How an antibody Fv meets a CENP-V/GFA domain-containing protein

The most distinctive residue of this binding site is an aspartate in a loop of the target, because both chains of the antibody reach for it. The target is a CENP-V/GFA domain-containing protein from Sordariomycetes, and the binder is an antibody Fv, with a heavy chain (HC) and a light chain (LC). The structures, and every change in binding described here, are a computational model's predictions; nothing was measured.

Target sequence: MSDAEIPSITYRGNCHCGLVKLSATLPDIRRGKVVSCNCSICTKNGYLFVYPKVGDVVMHSGEDSLTSYRFGGAKKQHKFCSVCGTSILIDFSEAEREIERTVTAINLRTFVDIEDMMSELNLVNVDGKRRLQPPYQVPM

Starting design, HC then LC: VH: EVQLVESGGGLVQPGGSLRLSCAASGFTISDYYMHWVRQATGKGLEWVSGIYGRDVTKYPDSVKGRFTISRENAKNSLYLQMNSLRAGDTAVYYCARGFDRRFGSGHSMVVWGQGTTVTVSS VL: DIQMTQSPSTLSASVGDRVTITCRASQSIYLSLAWYQQKPGKAPKLLIYKASTLQSGVPSRFSGSGSGTEFTLTISSLQPDDFATYYCKQNNEGLTFGQGTKVEIK

Modelled complex:
Amino acid sequence: MSDAEIPSITYRGNCHCGLVKLSATLPDIRRGKVVSCNCSICTKNGYLFVYPKVGDVVMHSGEDSLTSYRFGGAKKQHKFCSVCGTSILIDFSEAEREIERTVTAINLRTFVDIEDMMSELNLVNVDGKRRLQPPYQVPM
Amino acid sequence: EVQLVESGGGLVQPGGSLRLSCAASGFTISDYYMHWVRQATGKGLEWVSGIYGRDVTKYPDSVKGRFTISRENAKNSLYLQMNSLRAGDTAVYYCARGFDRRFGSGHSMVVWGQGTTVTVSS
Amino acid sequence: DIQMTQSPSTLSASVGDRVTITCRASQSIYLSLAWYQQKPGKAPKLLIYKASTLQSGVPSRFSGSGSGTEFTLTISSLQPDDFATYYCKQNNEGLTFGQGTKVEIK
């Protein structure tokens, strides 16, 4: 089925304490692919990713209260709620690859009522542990 | 050069309508959070509308149902349609732009126009 | 609705003075606060966002602090260019400006 046949849905999301609220517009996430990556940061944060276009993401509240974490080359900003620690998104605005800068990685686990849909998601496993270089080492 | 230029202000009777325009240059309007902010003579600033993302619009209770924000990407322009105008709507109206959305702080207004004056009077 | 209350409403100061303006929110806005400067007949100018982050091109004598419900704008050594009206603005839920603080020459 082509993407033209799948209607877009606007999903609302929030951090656990409710400080950060957002929406993302995507094709129905139950028919699309949801990325499950095994790299170090994705594993530690429990990320499940969808990749809406930057223009299809709206931060309704709490954007200024997100904390940014960077590591390695420091081009990707992992943003989480400064109060409850919920991982919200990766900001790719400084990413090296132009294609990455057109999207935002949203942690799908932040979507309202997502726990009721988990068994319906089409998870695509990405071997980030192998593909990302250099391999992660525990910092001293 | 990044610029915002408002127009469409004027004198209107209570109950009337007016459409404000804001022409943007030096950037693409759809990449940014855009706002209208007003200020009555000798008074403070009041946010009256914002447009975010594709078409998410927001209003305070004081204007909700009477004012409509929109934009026309082909003309790189922002609009404020004001209906059922009251004397309390008399103010200078500013068009304002947030930070580049790619940096995340869209609700802080970095670029401002010069303002256009709306007078609601019998 | 989140109410923003500034104090003082008017402040008289001399060049070189340390100036402090306070902004209080009716409920926690965490770090979602900005400060603006406005001179008569001009549009506002952003000074500080995210409570304490200085906007590009703003002199380092301006600083912001606070979180939650109480915030402070400080001018460490007032200059002639700093006589203006200052507004805080929350953006945690909706956008609300404080009523303003006018800084006047003593």

Residues are numbered sequentially along each chain, so antibody numbers may differ from the usual schemes. The aspartate is target Asp64. In the starting model, HC Ser105 and LC Asn91 hydrogen-bonded to it, and LC Lys50 lay against it. Nearby, HC Tyr52 and HC Val56 rested on target Val58, HC Arg54 formed a salt bridge with target Asp56, and the side chains of HC Tyr33 and HC His107 hydrogen-bonded to the backbone of target Met59. Each design below was compared with the current lead, meaning the best design so far.

The first design carried two mutations, HC p.Lys58Glu in CDR-H2 and LC p.Asn91Leu in CDR-L3. Together they were computed to be favorable, and the pair became the current lead. HC Lys58 had made only marginal contact with target His60, whereas Glu58 hydrogen-bonded to it. LC Leu91 gave up the hydrogen bond to target Asp64 and kept only slight contacts there. Elsewhere, LC Ile29 gained a backbone hydrogen bond to target Ser65, and LC Tyr30 now touched target Ser65 and Ser82. The new polar contact at His60 may have helped, but the two mutations were not separated, so neither can take the credit.

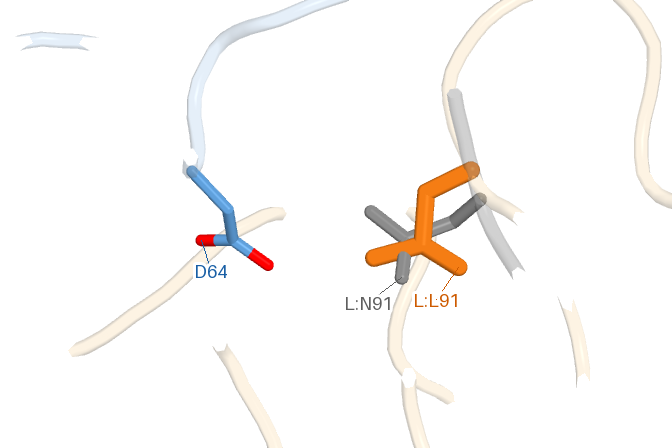
LC p.Asn91Leu in close-up, with the old side chain in gray, the new one in orange and target Asp64 in blue. Here and below, any dashes link polar atoms that lie close in one sampled model; a bond that most other predictions lack is treated as absent in the text.

Next came HC p.Arg54Asn, in CDR-H2. This design underperformed the current lead in silico and was not kept. Arg54 had paired its positive charge with target Asp56 in a salt bridge. Asn54 still hydrogen-bonded to Asp56 and added contacts with target Thr25, but it is neutral. The likely reason for the loss is that a hydrogen bond from an uncharged side chain did not make up for the charge pairing.

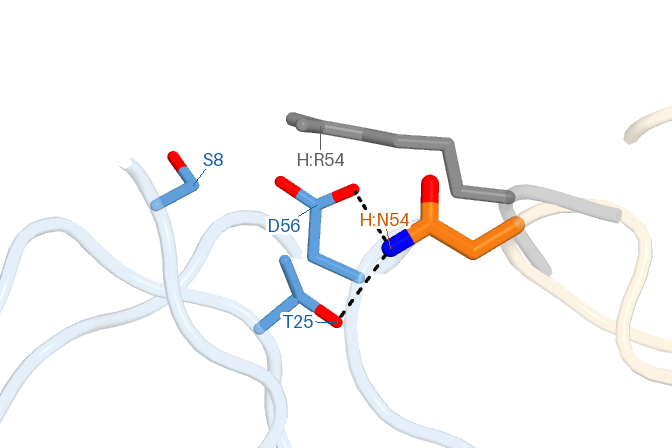
HC p.Arg54Asn in close-up, with target Ser8, Thr25 and Asp56.

The third design tested HC p.Tyr52Arg, also in CDR-H2. It was computed to be strongly unfavorable, and the lead stayed as it was. Tyr52 had laid its aromatic ring against target Val58, a hydrophobic residue. With arginine there, the model could not place the antibody on the target with any confidence, so there are no new contacts to compare. Losing the aromatic contact with Val58 is a plausible cause.

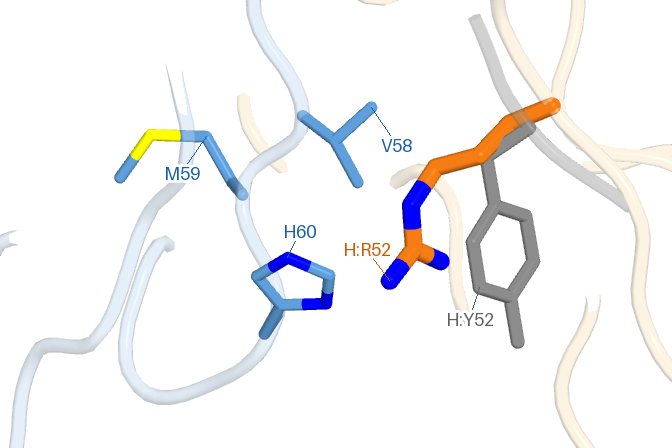
HC p.Tyr52Arg laid onto the earlier design's pose, with target Val58, Met59 and His60.

HC p.Arg101Asp moved the testing to CDR-H3. The design fell far behind the current lead in silico and was dropped. HC Arg101 had only grazed target Val57 and Glu63, and the aspartate variant gave no trustworthy binding pose. Reversing the charge beside the acidic Glu63 would be expected to cause repulsion, though such light contacts do not fully explain so large a drop.

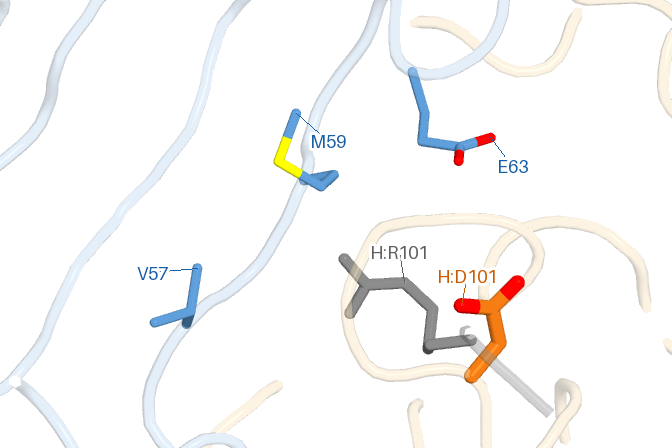
HC p.Arg101Asp in close-up, with target Val57, Met59 and Glu63.

The following design returned to HC position 52 with p.Tyr52Gly. Again the mutation was computed to be highly unfavorable, and it was not carried forward. Glycine has no side chain with which to cover target Val58, and the predicted complex lost its confident arrangement. This agrees with the arginine result: both variants removed the aromatic ring, one replacing it with a charged chain and the other with nothing.

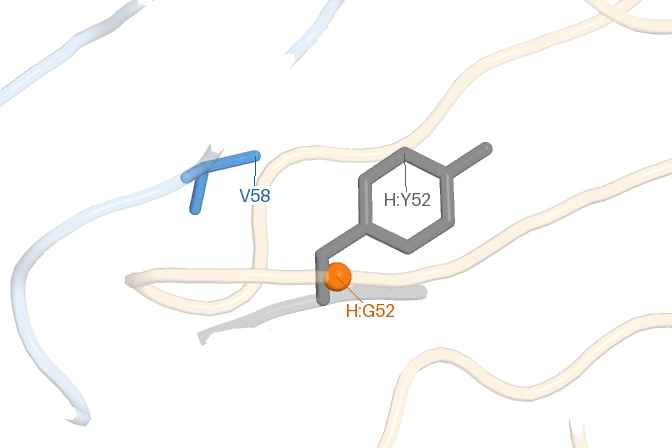
HC p.Tyr52Gly laid onto the earlier design's pose, with target Val58.

HC p.Gly106Asn added a polar side chain to CDR-H3. This design outperformed the current lead in silico and replaced it. Gly106 had been in only slight contact with target Glu63. Asn106 made a backbone hydrogen bond to Glu63 and a further hydrogen bond through its new side chain, while HC Arg101 settled against target Val54. An uncharged polar group probably suits Glu63 because it can hydrogen-bond to the acid without adding another negative charge.

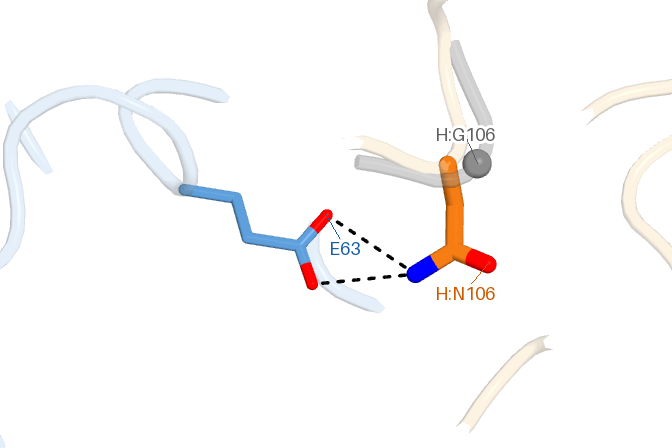
HC p.Gly106Asn in close-up, with target Glu63.

Two mutations came together in the next design: HC p.Tyr52Lys and, in CDR-L1, LC p.Tyr30His. The pair was computed to be far worse than the current lead, which remained unchanged. HC Tyr52 had covered target Val58, and LC Tyr30 had touched target Leu19, Ser65, Ser82 and Val83. Neither replacement had a reliably modelled position. Loss of the ring at HC 52 could account for the result, as with the arginine and glycine variants, but the part played by LC His30 cannot be isolated.

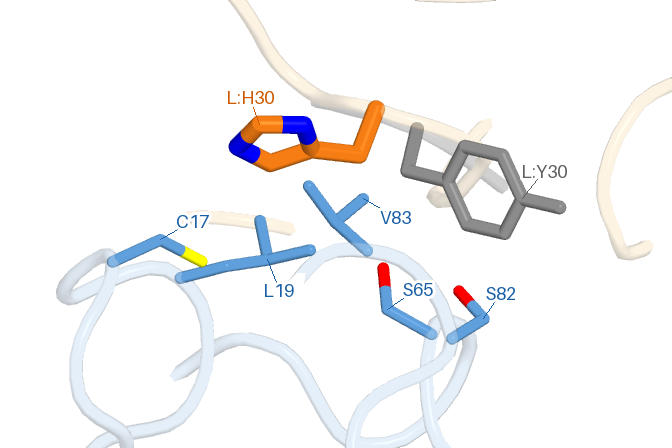
LC p.Tyr30His in close-up, with target Cys17, Leu19, Ser65, Ser82 and Val83.

HC p.Val56Ser was tried by itself in CDR-H2. It underperformed by a wide margin in silico, and the design was set aside. Val56 had made a hydrophobic contact with target Val58, next to the one from HC Tyr52. Serine is smaller and polar, so it probably covers Val58 less well. The model offered no dependable pose from which to check this.

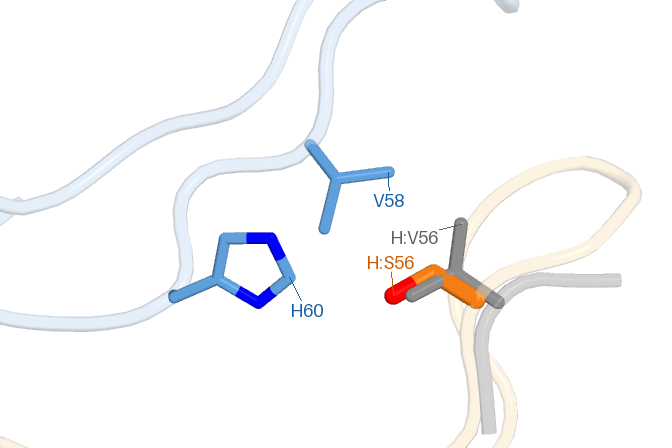
HC p.Val56Ser laid onto the earlier design's pose, with target Val58 and His60.

In CDR-H3, HC p.His107Phe swapped one aromatic ring for another. The change was computed to be severely unfavorable, so the current lead held. The His107 side chain had hydrogen-bonded to the backbone of target Met59. Phenylalanine keeps an aromatic ring but cannot form that bond, which is the likeliest reason the predicted binding mode was lost.

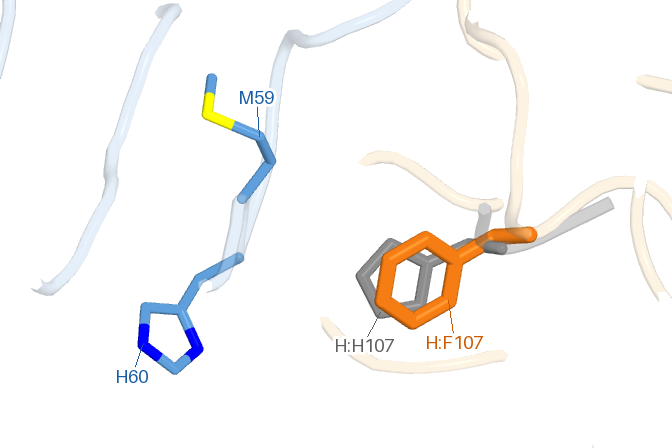
HC p.His107Phe in close-up, with target Met59 and His60.

Another double design joined HC p.Val56Tyr in CDR-H2 with HC p.Ser105Asn in CDR-H3. It ranked far below the current lead in silico and went no further. Val56 had rested on target Val58; Ser105 had made a backbone hydrogen bond to target Glu63 and another hydrogen bond to target Asp64. Both replacements are larger, so crowding is possible, but the model gave no confident placement and the two effects cannot be told apart.

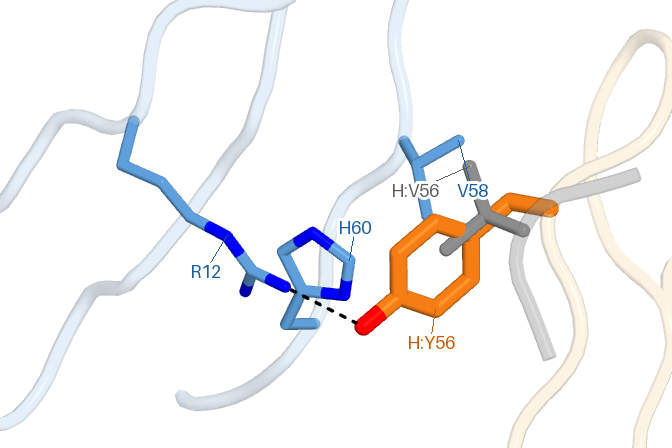
HC p.Val56Tyr in close-up, with target Arg12, Val58 and His60.

LC p.Leu31Phe enlarged a hydrophobic residue in CDR-L1. The design was computed to be unfavorable, though not drastically so, and was not adopted. Phe31 kept the backbone hydrogen bond to target Ser65 and added side-chain contact with it. At the same time, neighboring LC Tyr30 lost its contacts with target Ser65 and Ser82. The bulkier ring may have displaced Tyr30, gaining one contact at the expense of two.

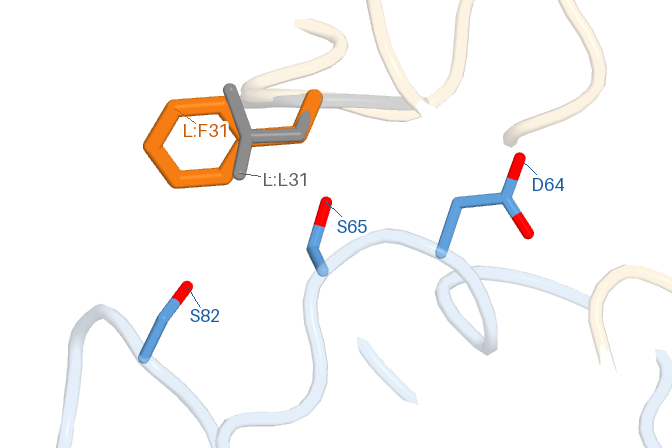
LC p.Leu31Phe in close-up, with target Asp64, Ser65 and Ser82.

HC p.Tyr33Asn changed a CDR-H1 residue at the center of the contacts. In silico it performed about as well as the current lead, which was therefore retained. Tyr33 had touched target Val58 and hydrogen-bonded through its side chain to the backbone of target Met59; Asn33 made no lasting contact. Other contacts appeared: HC His107 to the backbone of target His60, LC Asn92 to target Ser61, and a salt bridge from LC Glu93 to target Arg12. These gains may have offset the loss.

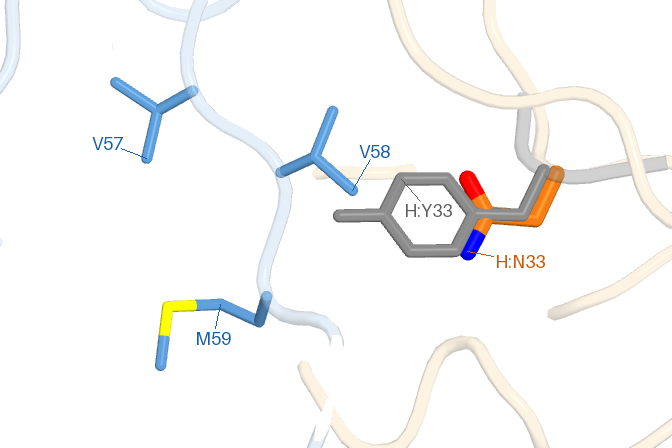
HC p.Tyr33Asn in close-up, with target Val57, Val58 and Met59.

HC p.Asp100Gly altered a CDR-H3 residue with no steady contact to the target. The design outperformed its predecessor in silico and became the current lead. Gly100 did not touch the target either, but its neighbors shifted. HC Arg102 reached target Val54, and HC Phe103 reached target Met59 and Lys79. In exchange, HC Arg101 left Val54, LC Tyr30 left target Leu19, and LC Leu31 lost its backbone hydrogen bond to target Ser65. The smaller residue may have let the loop settle differently, but the contacts do not prove it.

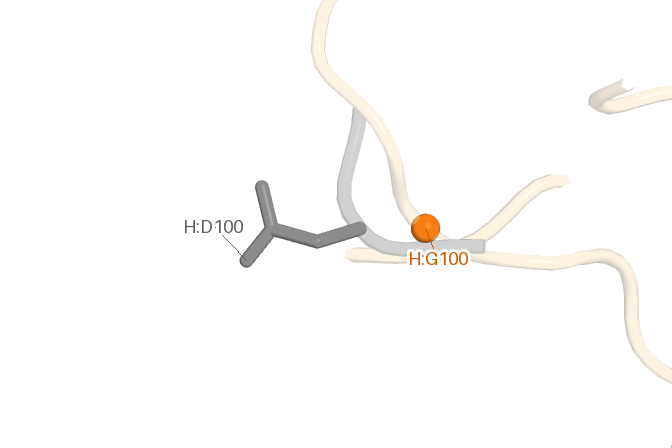
HC p.Asp100Gly in close-up, with no target residue near enough to be drawn.

A neighboring CDR-H3 position was changed by HC p.Phe99Leu. The computed result was level with the current lead, and the mutation was not carried forward. Neither side chain steadily touched the target. HC His107 gained a hydrogen bond to the backbone of target His60, and LC Tyr30 and Leu31 regained target Leu19 and Ser65. However, HC Arg102 lost target Ser93 and the backbone of target Arg101, and HC Phe103 lost target Lys79. Gains and losses seem to have roughly balanced.

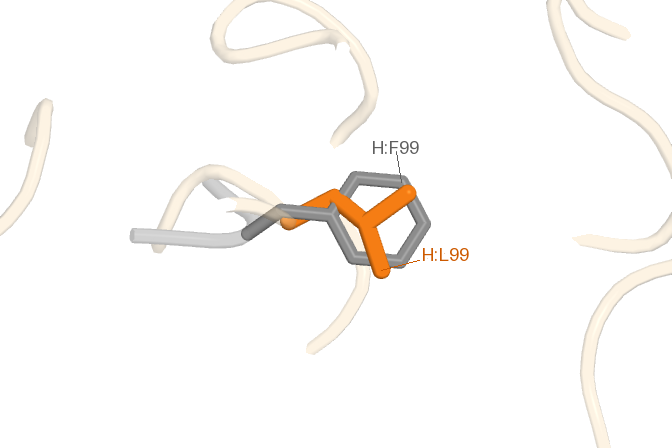
HC p.Phe99Leu in close-up, with no target residue near enough to be drawn.

HC p.Ser108Ala trimmed a polar side chain late in CDR-H3. It was computed to be favorable, and this design took over as the current lead. Position 108 had no steady target contact before or after. The gains were on the light chain, where LC Glu93 formed a salt bridge with target Lys21, touched target His60 and made a backbone hydrogen bond to target Ser61. HC Ser105 lost its backbone hydrogen bond to target Glu63. The contacts do not show how the mutation led to these changes.

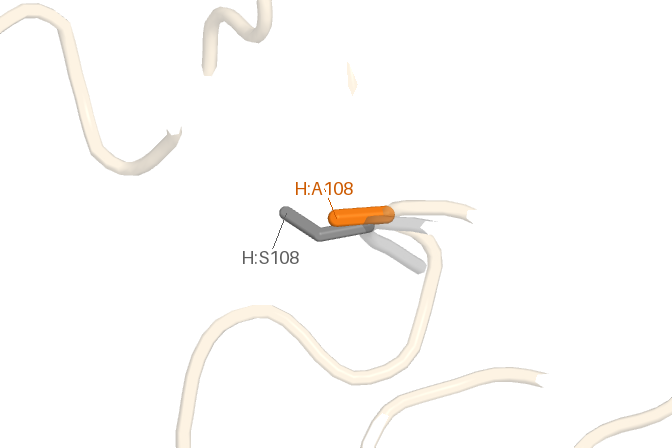
HC p.Ser108Ala in close-up, with no target residue near enough to be drawn.

That design was the overall best, and its predicted binding was far better than the starting design's. It carries HC p.Lys58Glu, p.Asp100Gly, p.Gly106Asn and p.Ser108Ala, with LC p.Asn91Leu.

Final design, HC then LC: VH: EVQLVESGGGLVQPGGSLRLSCAASGFTISDYYMHWVRQATGKGLEWVSGIYGRDVTEYPDSVKGRFTISRENAKNSLYLQMNSLRAGDTAVYYCARGFGRRFGSNHAMVVWGQGTTVTVSS VL: DIQMTQSPSTLSASVGDRVTITCRASQSIYLSLAWYQQKPGKAPKLLIYKASTLQSGVPSRFSGSGSGTEFTLTISSLQPDDFATYYCKQLNEGLTFGQGTKVEIK

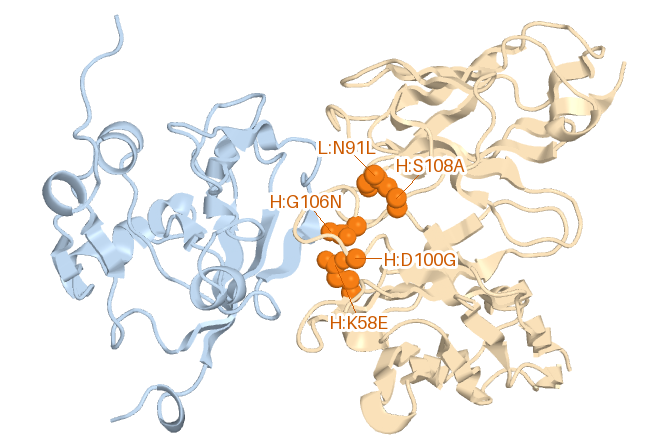
The whole final complex, with the target in pale blue, the binder in pale orange and the side chains that differ from the start as orange spheres.

What the predictions favor is a binder that covers target Val58 and matches the charges around it. HC 52 wants an aromatic residue: arginine and glycine each failed badly in silico, as did lysine alongside a light-chain change. HC 56 wants a small hydrophobic residue such as valine; serine did poorly alone, while the evidence against tyrosine comes only from a double design. HC 107 wants a side chain that can hydrogen-bond to the backbone of target Met59, as histidine does and phenylalanine cannot.

Charge matters at the edges. HC 54 favors a positive residue facing target Asp56. Near target Glu63 and Asp64, the model favors asparagine at HC 106 and disfavors aspartate at HC 101. Glutamate at HC 58 suits target His60, though it was tested only together with LC p.Asn91Leu. LC Glu93, never mutated, pairs in the final model with target Arg12 and Lys21, so an acid looks suitable there.

Some positions are more forgiving or less clear. HC 33 accepted asparagine and HC 99 accepted leucine with little predicted change. Glycine at HC 100 and alanine at HC 108 were favored without touching the target, for reasons the contacts leave open. At LC 31, leucine was preferred to the bulkier phenylalanine. Above all, the predictions advise against removing the ring at HC 52, putting a polar residue at HC 56, or adding negative charge beside target Glu63.